Target, a DUF6884 domain-containing protein from Cyanophyceae: MHKSARYLLIISCSQRKLSDHGFLPAIARYDGGHFRVLRKAQRDGYWSNHIDVLILSAKYGLIEGCTPIANYEQRMNKKRACELKSQVKQTLKIYVKKNVYRELYVDLGQNYQLAIEELGELFKDSLVTYAQGRIGKRLKSLKDWLLAKHGG

Starting design, a 68-residue minibinder: QEEEFDYEYEEEALNEIFDAEEGAEGGVEALRARYRAATGGEDDDDDFELFLEIYFDDFLILLLLRRQ

Modelled complex:
Amino acid sequence: MHKSARYLLIISCSQRKLSDHGFLPAIARYDGGHFRVLRKAQRDGYWSNHIDVLILSAKYGLIEGCTPIANYEQRMNKKRACELKSQVKQTLKIYVKKNVYRELYVDLGQNYQLAIEELGELFKDSLVTYAQGRIGKRLKSLKDWLLAKHGG
Amino acid sequence: QEEEFDYEYEEEALNEIFDAEEGAEGGVEALRARYRAATGGEDDDDDFELFLEIYFDDFLILLLLRRQ
């Protein structure tokens, strides 16, 4: 079986969350703009199943999009990001061994970026792309990236 | 405060715009003005249209157009 290229999307959680009681997958719990872009891509049929999603949560650290989480209220800050470095690195090491990623797309807020170290060293065979700009450009760049991975 | 741009705060502003608009009387141009204020005024029409696409469904967009 030929292996298709795989991609790793790493995004910050959002402050806005659905208020549902109980648990939702993290990708469905968060309701900020980035997550609305992801859901639109899925709804409109241009989501690639070759994208793995990791979400950096102020509360839980780096988790998979499918991880069930309850609602919560915790804002990321520099101290918390530093506390999460070990968990984040351990999770990334699992993903390095799990797949060979063609590209990582990283879209993190400033405080969240402090939790991720040595990404290029861990993923030496991958292109690492960091989203740039203010929120409008970041949302558009994410959409464009999803479209590119769907077509390619 | 310091001149750090962190999109997390801008995203919170977009969420607030959406929450207020569901109860407000403004039309598309009032919404565009609030969006530009929250995002620094330099985004193009494609960025605003994506904001509409991901926060508002087609029915809500038609309602906004009729408010003008």

The target site was rich in basic side chains, including R16, R36, K40, R75, R134, K137, R138, K140 and K143. Among them lay the glycine-containing stretches G32–H34, L108–Q110 and I135–G136, and hydrophobic V37 and L139. The binder approached mainly through helices 1 and 3. All structures and binding effects here came from computation, not measurement.

## Step 1: D6H and I54W

Binder D6 had touched target G109 and hydrogen-bonded to the Q110 backbone, while binder I54 lay against target G33, R36 and V37. With both mutations, predicted binding appeared greatly diminished. The complex could not be modelled reliably. Tryptophan may have been too bulky, though histidine also removed a negative charge.

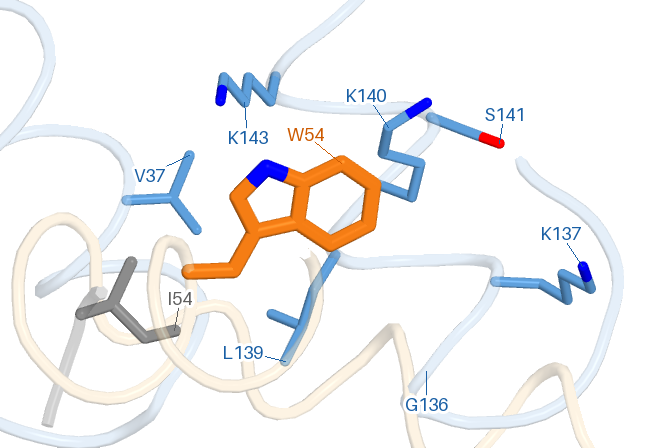
I54W laid onto the earlier pose near target V37 and L139, with the old side chain gray, the new orange and target residues blue. Only one of the repeated predictions is pictured each time, with dashes for its possible hydrogen bonds; the discussion ignores those that don't recur across predictions.

## Step 2: E11N and F18Q

Binder E11 had hydrogen-bonded to the backbone of target G33 and H34; binder F18 only grazed target R16 and R36. The variant was predicted to be far less able to bind. No dependable pose emerged. Neutral asparagine plausibly suited those backbone amides less well than a carboxylate, but F18Q could have contributed.

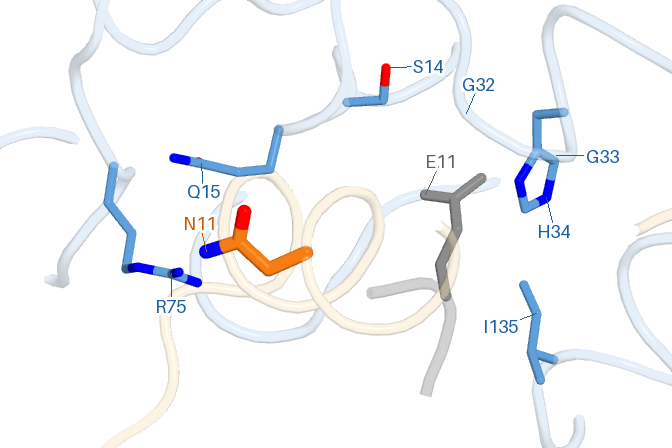
E11N laid onto the earlier pose near target G32, G33 and H34.

## Step 3: E4I and L50M

Binder E4 had no lasting target contact, while L50 rested against target L139, K140 and K143. Relative to the baseline, the pair sharply reduced predicted binding. The binder's placement became uncertain. The contacts did not explain so large a loss, since methionine remained hydrophobic.

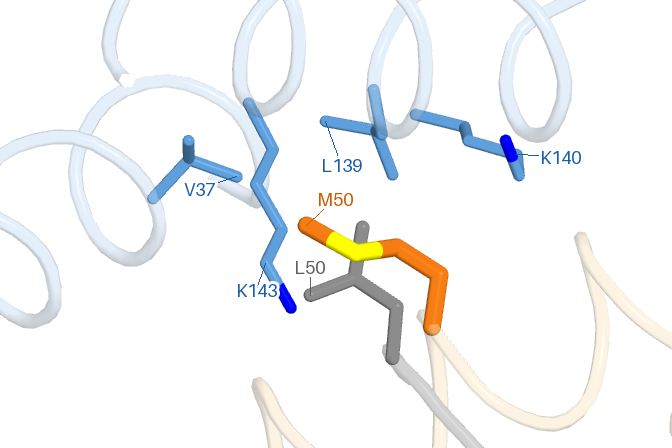
L50M beside target V37, L139, K140 and K143.

## Step 4: E10D, E11N and L14D

All three binder residues had touched target I135. E10 also bonded to its backbone and formed a salt bridge with target R134, while E11 held the target's G33–H34 backbone. Following these mutations, modelled binding was much weaker, with no trustworthy pose. Shorter, polar side chains probably covered I135 poorly.

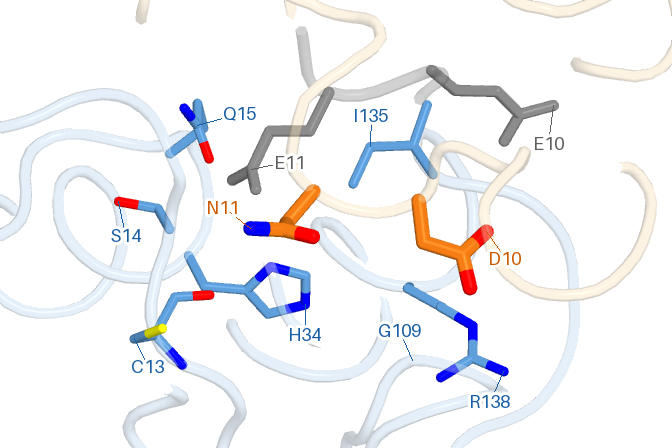
E11N and E10D laid onto the earlier pose near target H34, I135 and R138.

## Step 5: D6S and L50Y

Binder D6 had held the target Q110 backbone, and L50 had lain against target L139, K140 and K143. In their replacements' presence, predicted binding appeared diminished. Y50 kept those neighbours and added V37, but S6 lost steady contact. Binder Y7 traded a hydrogen bond to target D107 for one to H34, and binder E53 lost its salt bridge to target K143, perhaps disturbed by the larger ring.

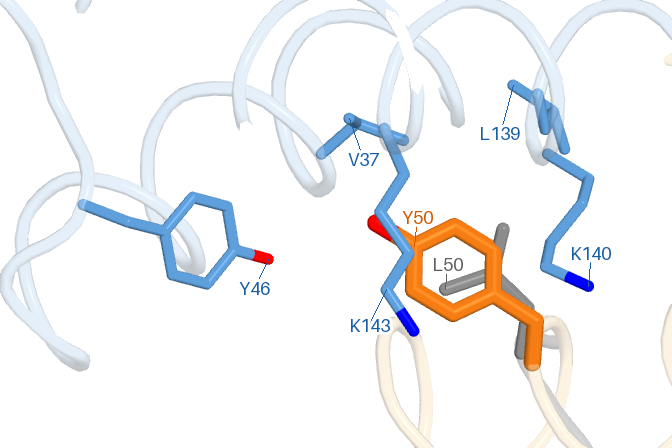
L50Y among target V37, Y46, L139 and K143.

## Step 6: E11L and I54A

Binder E11 had bonded to the target's G33–H34 backbone, and I54 had covered target G33, R36 and V37. This variant was expected to be much less able to bind. Its position was unresolved. Leucine's side chain cannot accept hydrogen bonds and alanine covers little surface, so either could have been responsible.

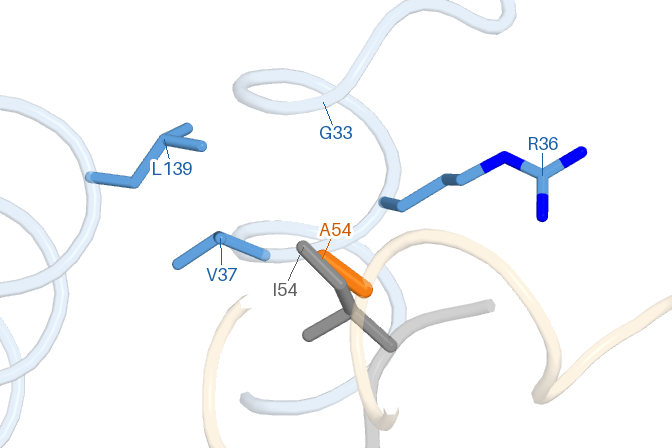
I54A near target G33, R36 and V37.

## Step 7: D6L, E12A and Y55H

Binder D6 had bonded to target Q110, E12 had formed a salt bridge with target R75, and Y55 had met target G33 and R36. The mutations cut predicted binding severely. No reliable arrangement was found. Removing two acids probably weakened attraction to this basic surface.

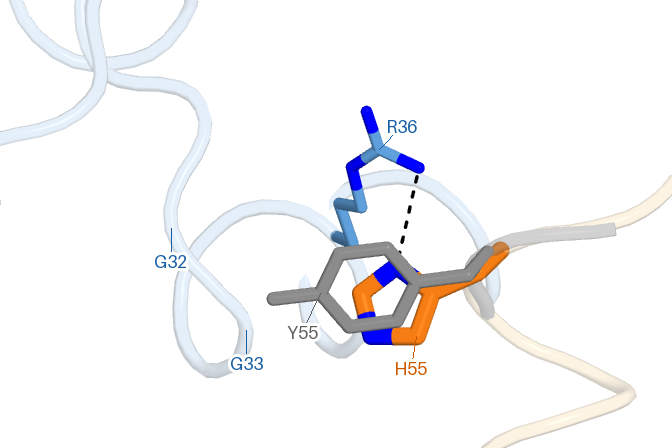
Y55H near target G32, G33 and R36.

## Step 8: E11H and Y35K

Binder E11 had reached the target's G33–H34 backbone, whereas Y35 merely brushed target G136. Afterwards, the binder was predicted to bind far more weakly, and could not be placed with confidence. Exchanging an acid for histidine while adding lysine likely worsened the charge match.

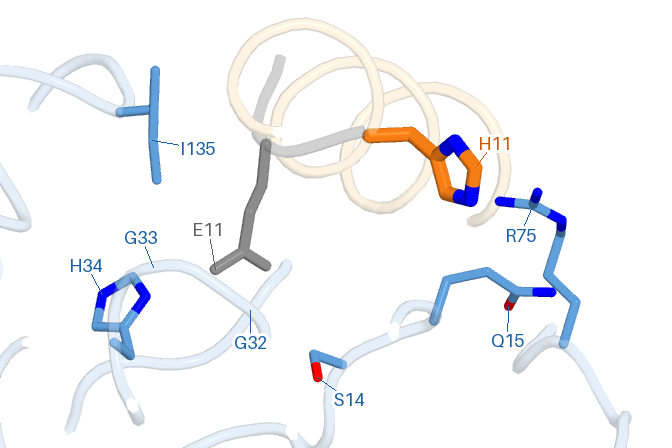
E11H laid onto the earlier pose near target G32, G33 and H34.

## Step 9: E4Y and I54Q

Binder E4 had made no persistent contact; I54 had adjoined target G33, R36 and V37. With these mutations, modelled binding appeared strongly diminished. The pose was again uncertain. Polar glutamine may have suited V37 poorly, although the loss of E4's charge was not tested separately.

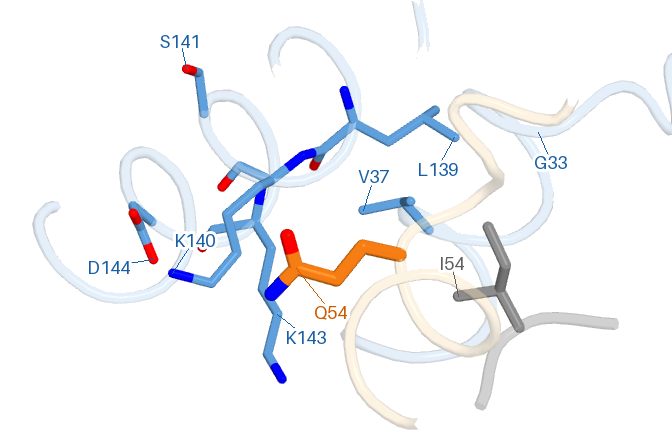
I54Q laid onto the earlier pose near target G33, V37 and L139.

## Step 10: Y7D and D19E

Binder Y7 had contacted target H34, L108, G109, I135 and R138 and bonded to the D107 backbone. Binder D19 had paired with target R16. The variant was predicted to be less able to bind. E19 kept its salt bridge, and D7 bonded to the G109 backbone and paired with R138, but left H34, L108 and I135. Binder D6 also released target Q110. The new charge pair apparently could not replace hydrophobic coverage.

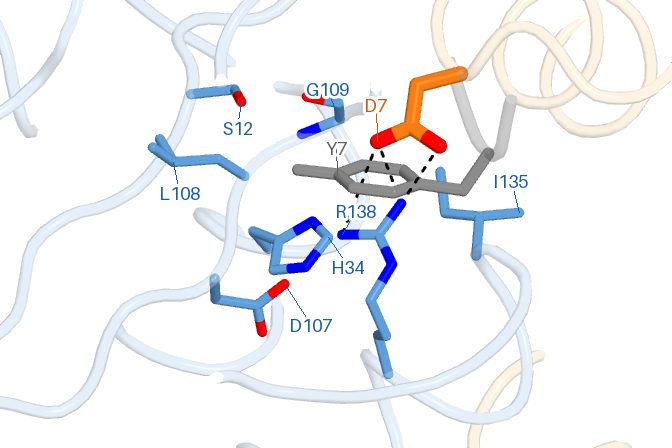
Y7D near target G109, I135 and R138.

## Step 11: D6Y, E10L and E12L

These binder acids had engaged target Q110, R134 and R75, respectively. Replacing them lowered predicted binding steeply. No credible pose remained, plausibly because uncharged side chains could not sustain the salt bridges to the arginines.

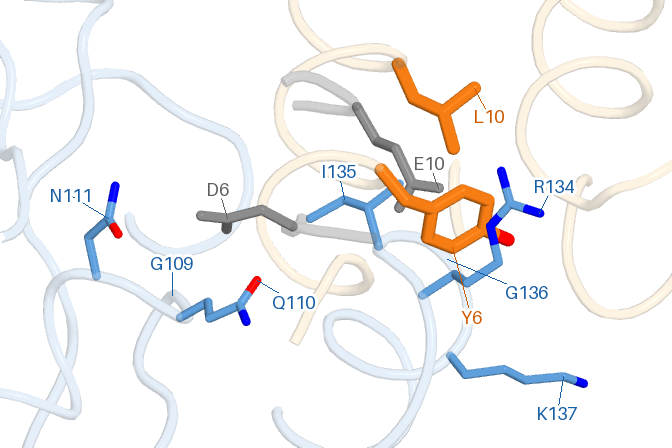
D6Y and E10L laid onto the earlier pose near target Q110, R134 and I135.

## Step 12: Y7V and E10W

Binder Y7 had lain between target G109, I135 and R138, with E10 gripping target R134 and I135. Following the mutations, modelled binding was weaker. The binder shifted: V7 met target R16, W10 had no stable partner, and binder F5 moved onto target I135, G136 and L139. The original residues had probably helped fix helix 1's position.

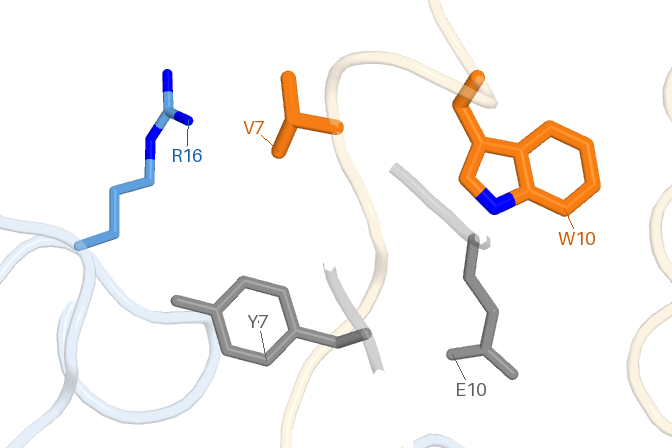
Y7V and E10W near target R16, with the old binder laid onto the new pose.

## Step 13: E11D and D47E

Binder E11 had bonded to the target's G33–H34 backbone, while D47 touched target G136 and formed a salt bridge with K137. With this pair, predicted binding appeared enhanced, and the variant became the baseline. D11 still touched G32 and I135 and bonded to G33, though not H34. E47 lay against G136 and K137 without the salt bridge. Both charges survived, but the contacts did not explain the gain.

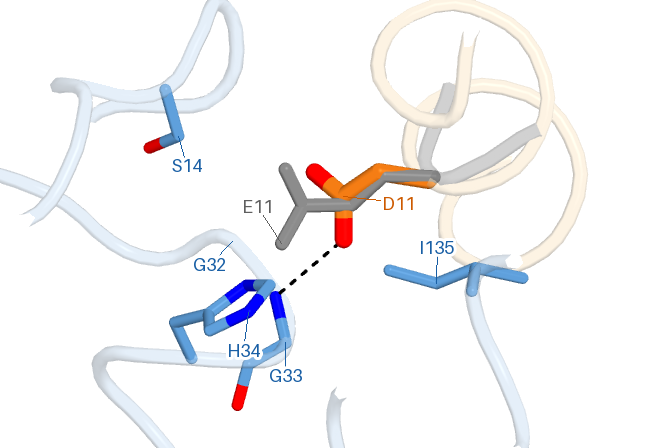
E11D beside target G32, G33, H34 and I135.

## Step 14: Y7I, T39N and L62A

In the new baseline, binder Y7 had bonded to target S12 and G109 and touched H34, L108, I135 and R138. Binder T39 had a backbone hydrogen bond to target R134, and L62 no regular contact. The variant was predicted to be better able to bind, and all three mutations were kept. I7 nestled against target G109, R134, I135 and R138, N39 bonded to the I135 and G136 backbone, and binder D6 regained a bond to Q110 lost in step 13. Compact packing and added backbone recognition may both have helped.

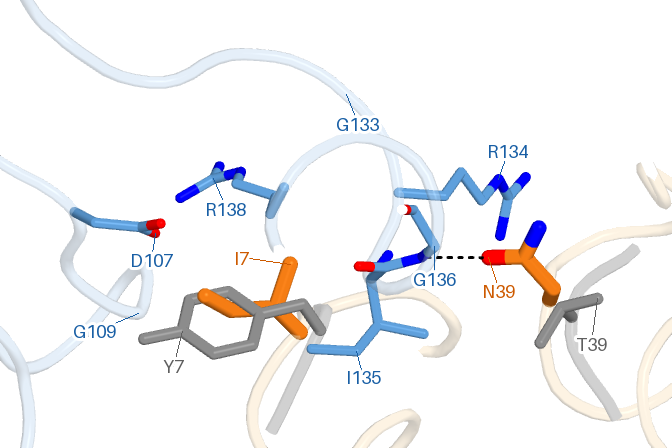
Y7I and T39N around target G109, R134, I135 and G136.

## Step 15: I7E and D11E

Binder I7 had covered target G109, R134, I135 and R138, and D11 had bonded to target G33. Against the baseline, these mutations greatly reduced predicted binding. E11 recovered the H34 bond and E7 paired with R138, but E7 left R134 and I135, and binder D6 lost G109 and Q110. As in step 10, an acid seemed a poor substitute for hydrophobic contact at position 7, though reversing E11D may also have mattered.

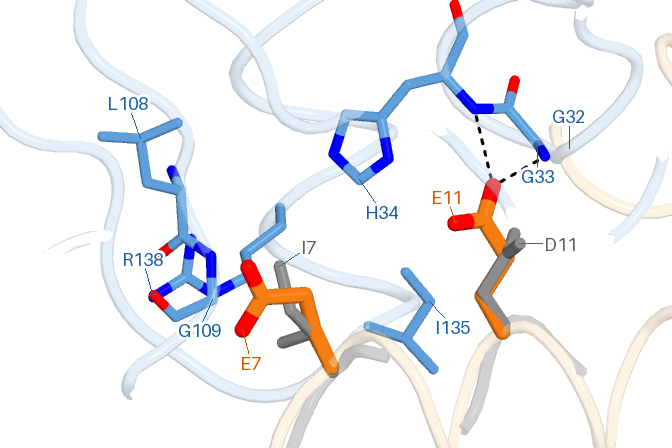
I7E and D11E near target G33, H34, I135 and R138.

## Step 16: E3S and D46E

Binder E3 had no consistent partner, and D46 touched target K140. After the mutations, the binder was predicted to bind about as strongly as before, so the baseline stayed. S3 remained free, while E46 formed a salt bridge with K140. That pairing may have been too solvent-exposed to add much.

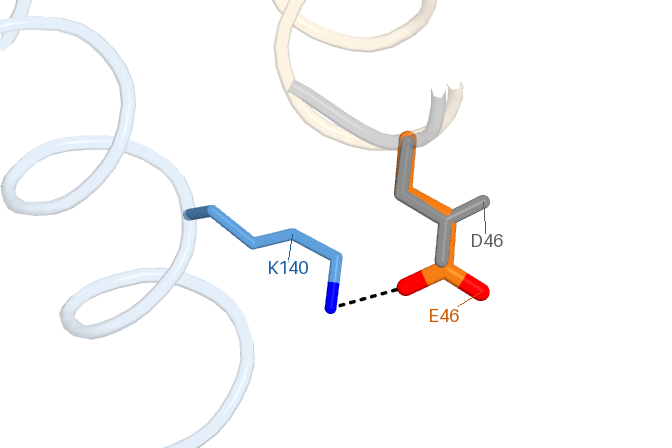
D46E beside target K140.

## Step 17: E42S and L60E

Binder E42 had only skimmed target R134, and L60 had no sustained target contact. In the presence of both mutations, predicted binding appeared enhanced, giving a new baseline. Neither new residue held the target, and a few contacts elsewhere lapsed, including binder N39's bond to target I135. The interface offered no explanation; an effect on the binder's own fold was possible.

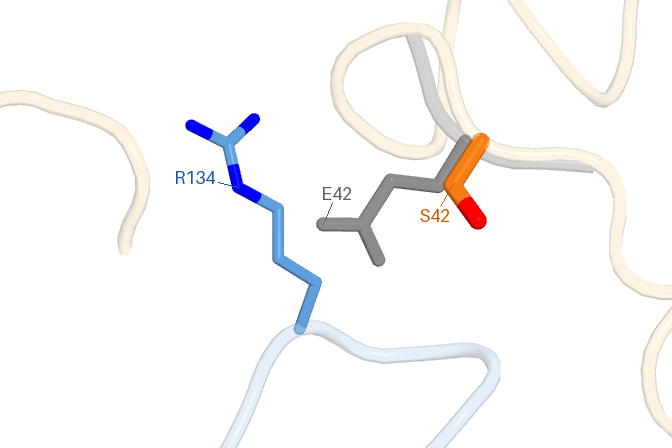
E42S near target R134.

## Step 18: E10Q, E47Y and I54L

Binder E10 had paired with target R134, E47 had bonded to the target K137 backbone, and I54 had touched target G33, R36 and V37. The variant was predicted to be far less able to bind and was not kept. Q10 retained its I135 bond but lost the salt bridge, and binder F5 and I7 also left R134. Y47 reached K140 but lost the K137 bond, while L54 exchanged G33 for K40. Losing two acids and loosening the hold on R134 were likely contributors.

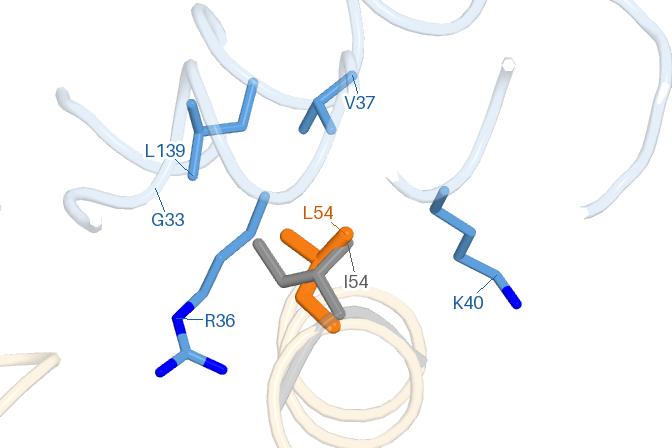
I54L among target R36, V37 and K40.

## What this target wants

The best design came from step 17 and carried Y7I, E11D, T39N, E42S, D47E, L60E and L62A. It had a confidently modelled interface and far better predicted binding than the start.

Final sequence: QEEEFDIEYEDEALNEIFDAEEGAEGGVEALRARYRAANGGSDDDDEFELFLEIYFDDFEIALLLRRQ

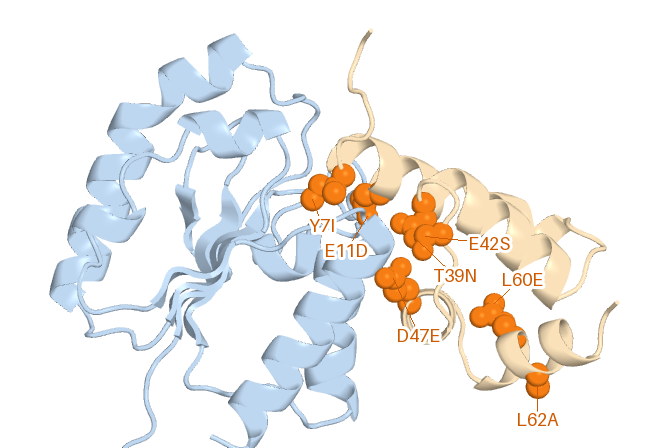
The final complex, with the target pale blue, the binder pale orange and side chains that differ from the start as orange spheres.

The predictions favored an acidic binder with well-fitted hydrophobic contacts. On helix 1, they favored I7 and L14 against target I135, E10 pairing with target R134, and an acid at position 11 for the target G33 backbone. Binder E8 and E12 met target R75, and D19 met target R16. Binder N39 supplied a polar group for the target G136 backbone.

On helix 3, the favored design placed E47 by target K137, L50 on target L139, E53 by target K143, and I54 against target G33, R36 and V37, with Y55 also on R36.

The predictions disfavored variants that neutralized positions 6, 10, 11 or 12, put an acid at 7, or replaced L50 or I54. An added salt bridge did not guarantee a predicted gain. Because mutations always came in groups, these preferences remain inferences about each position.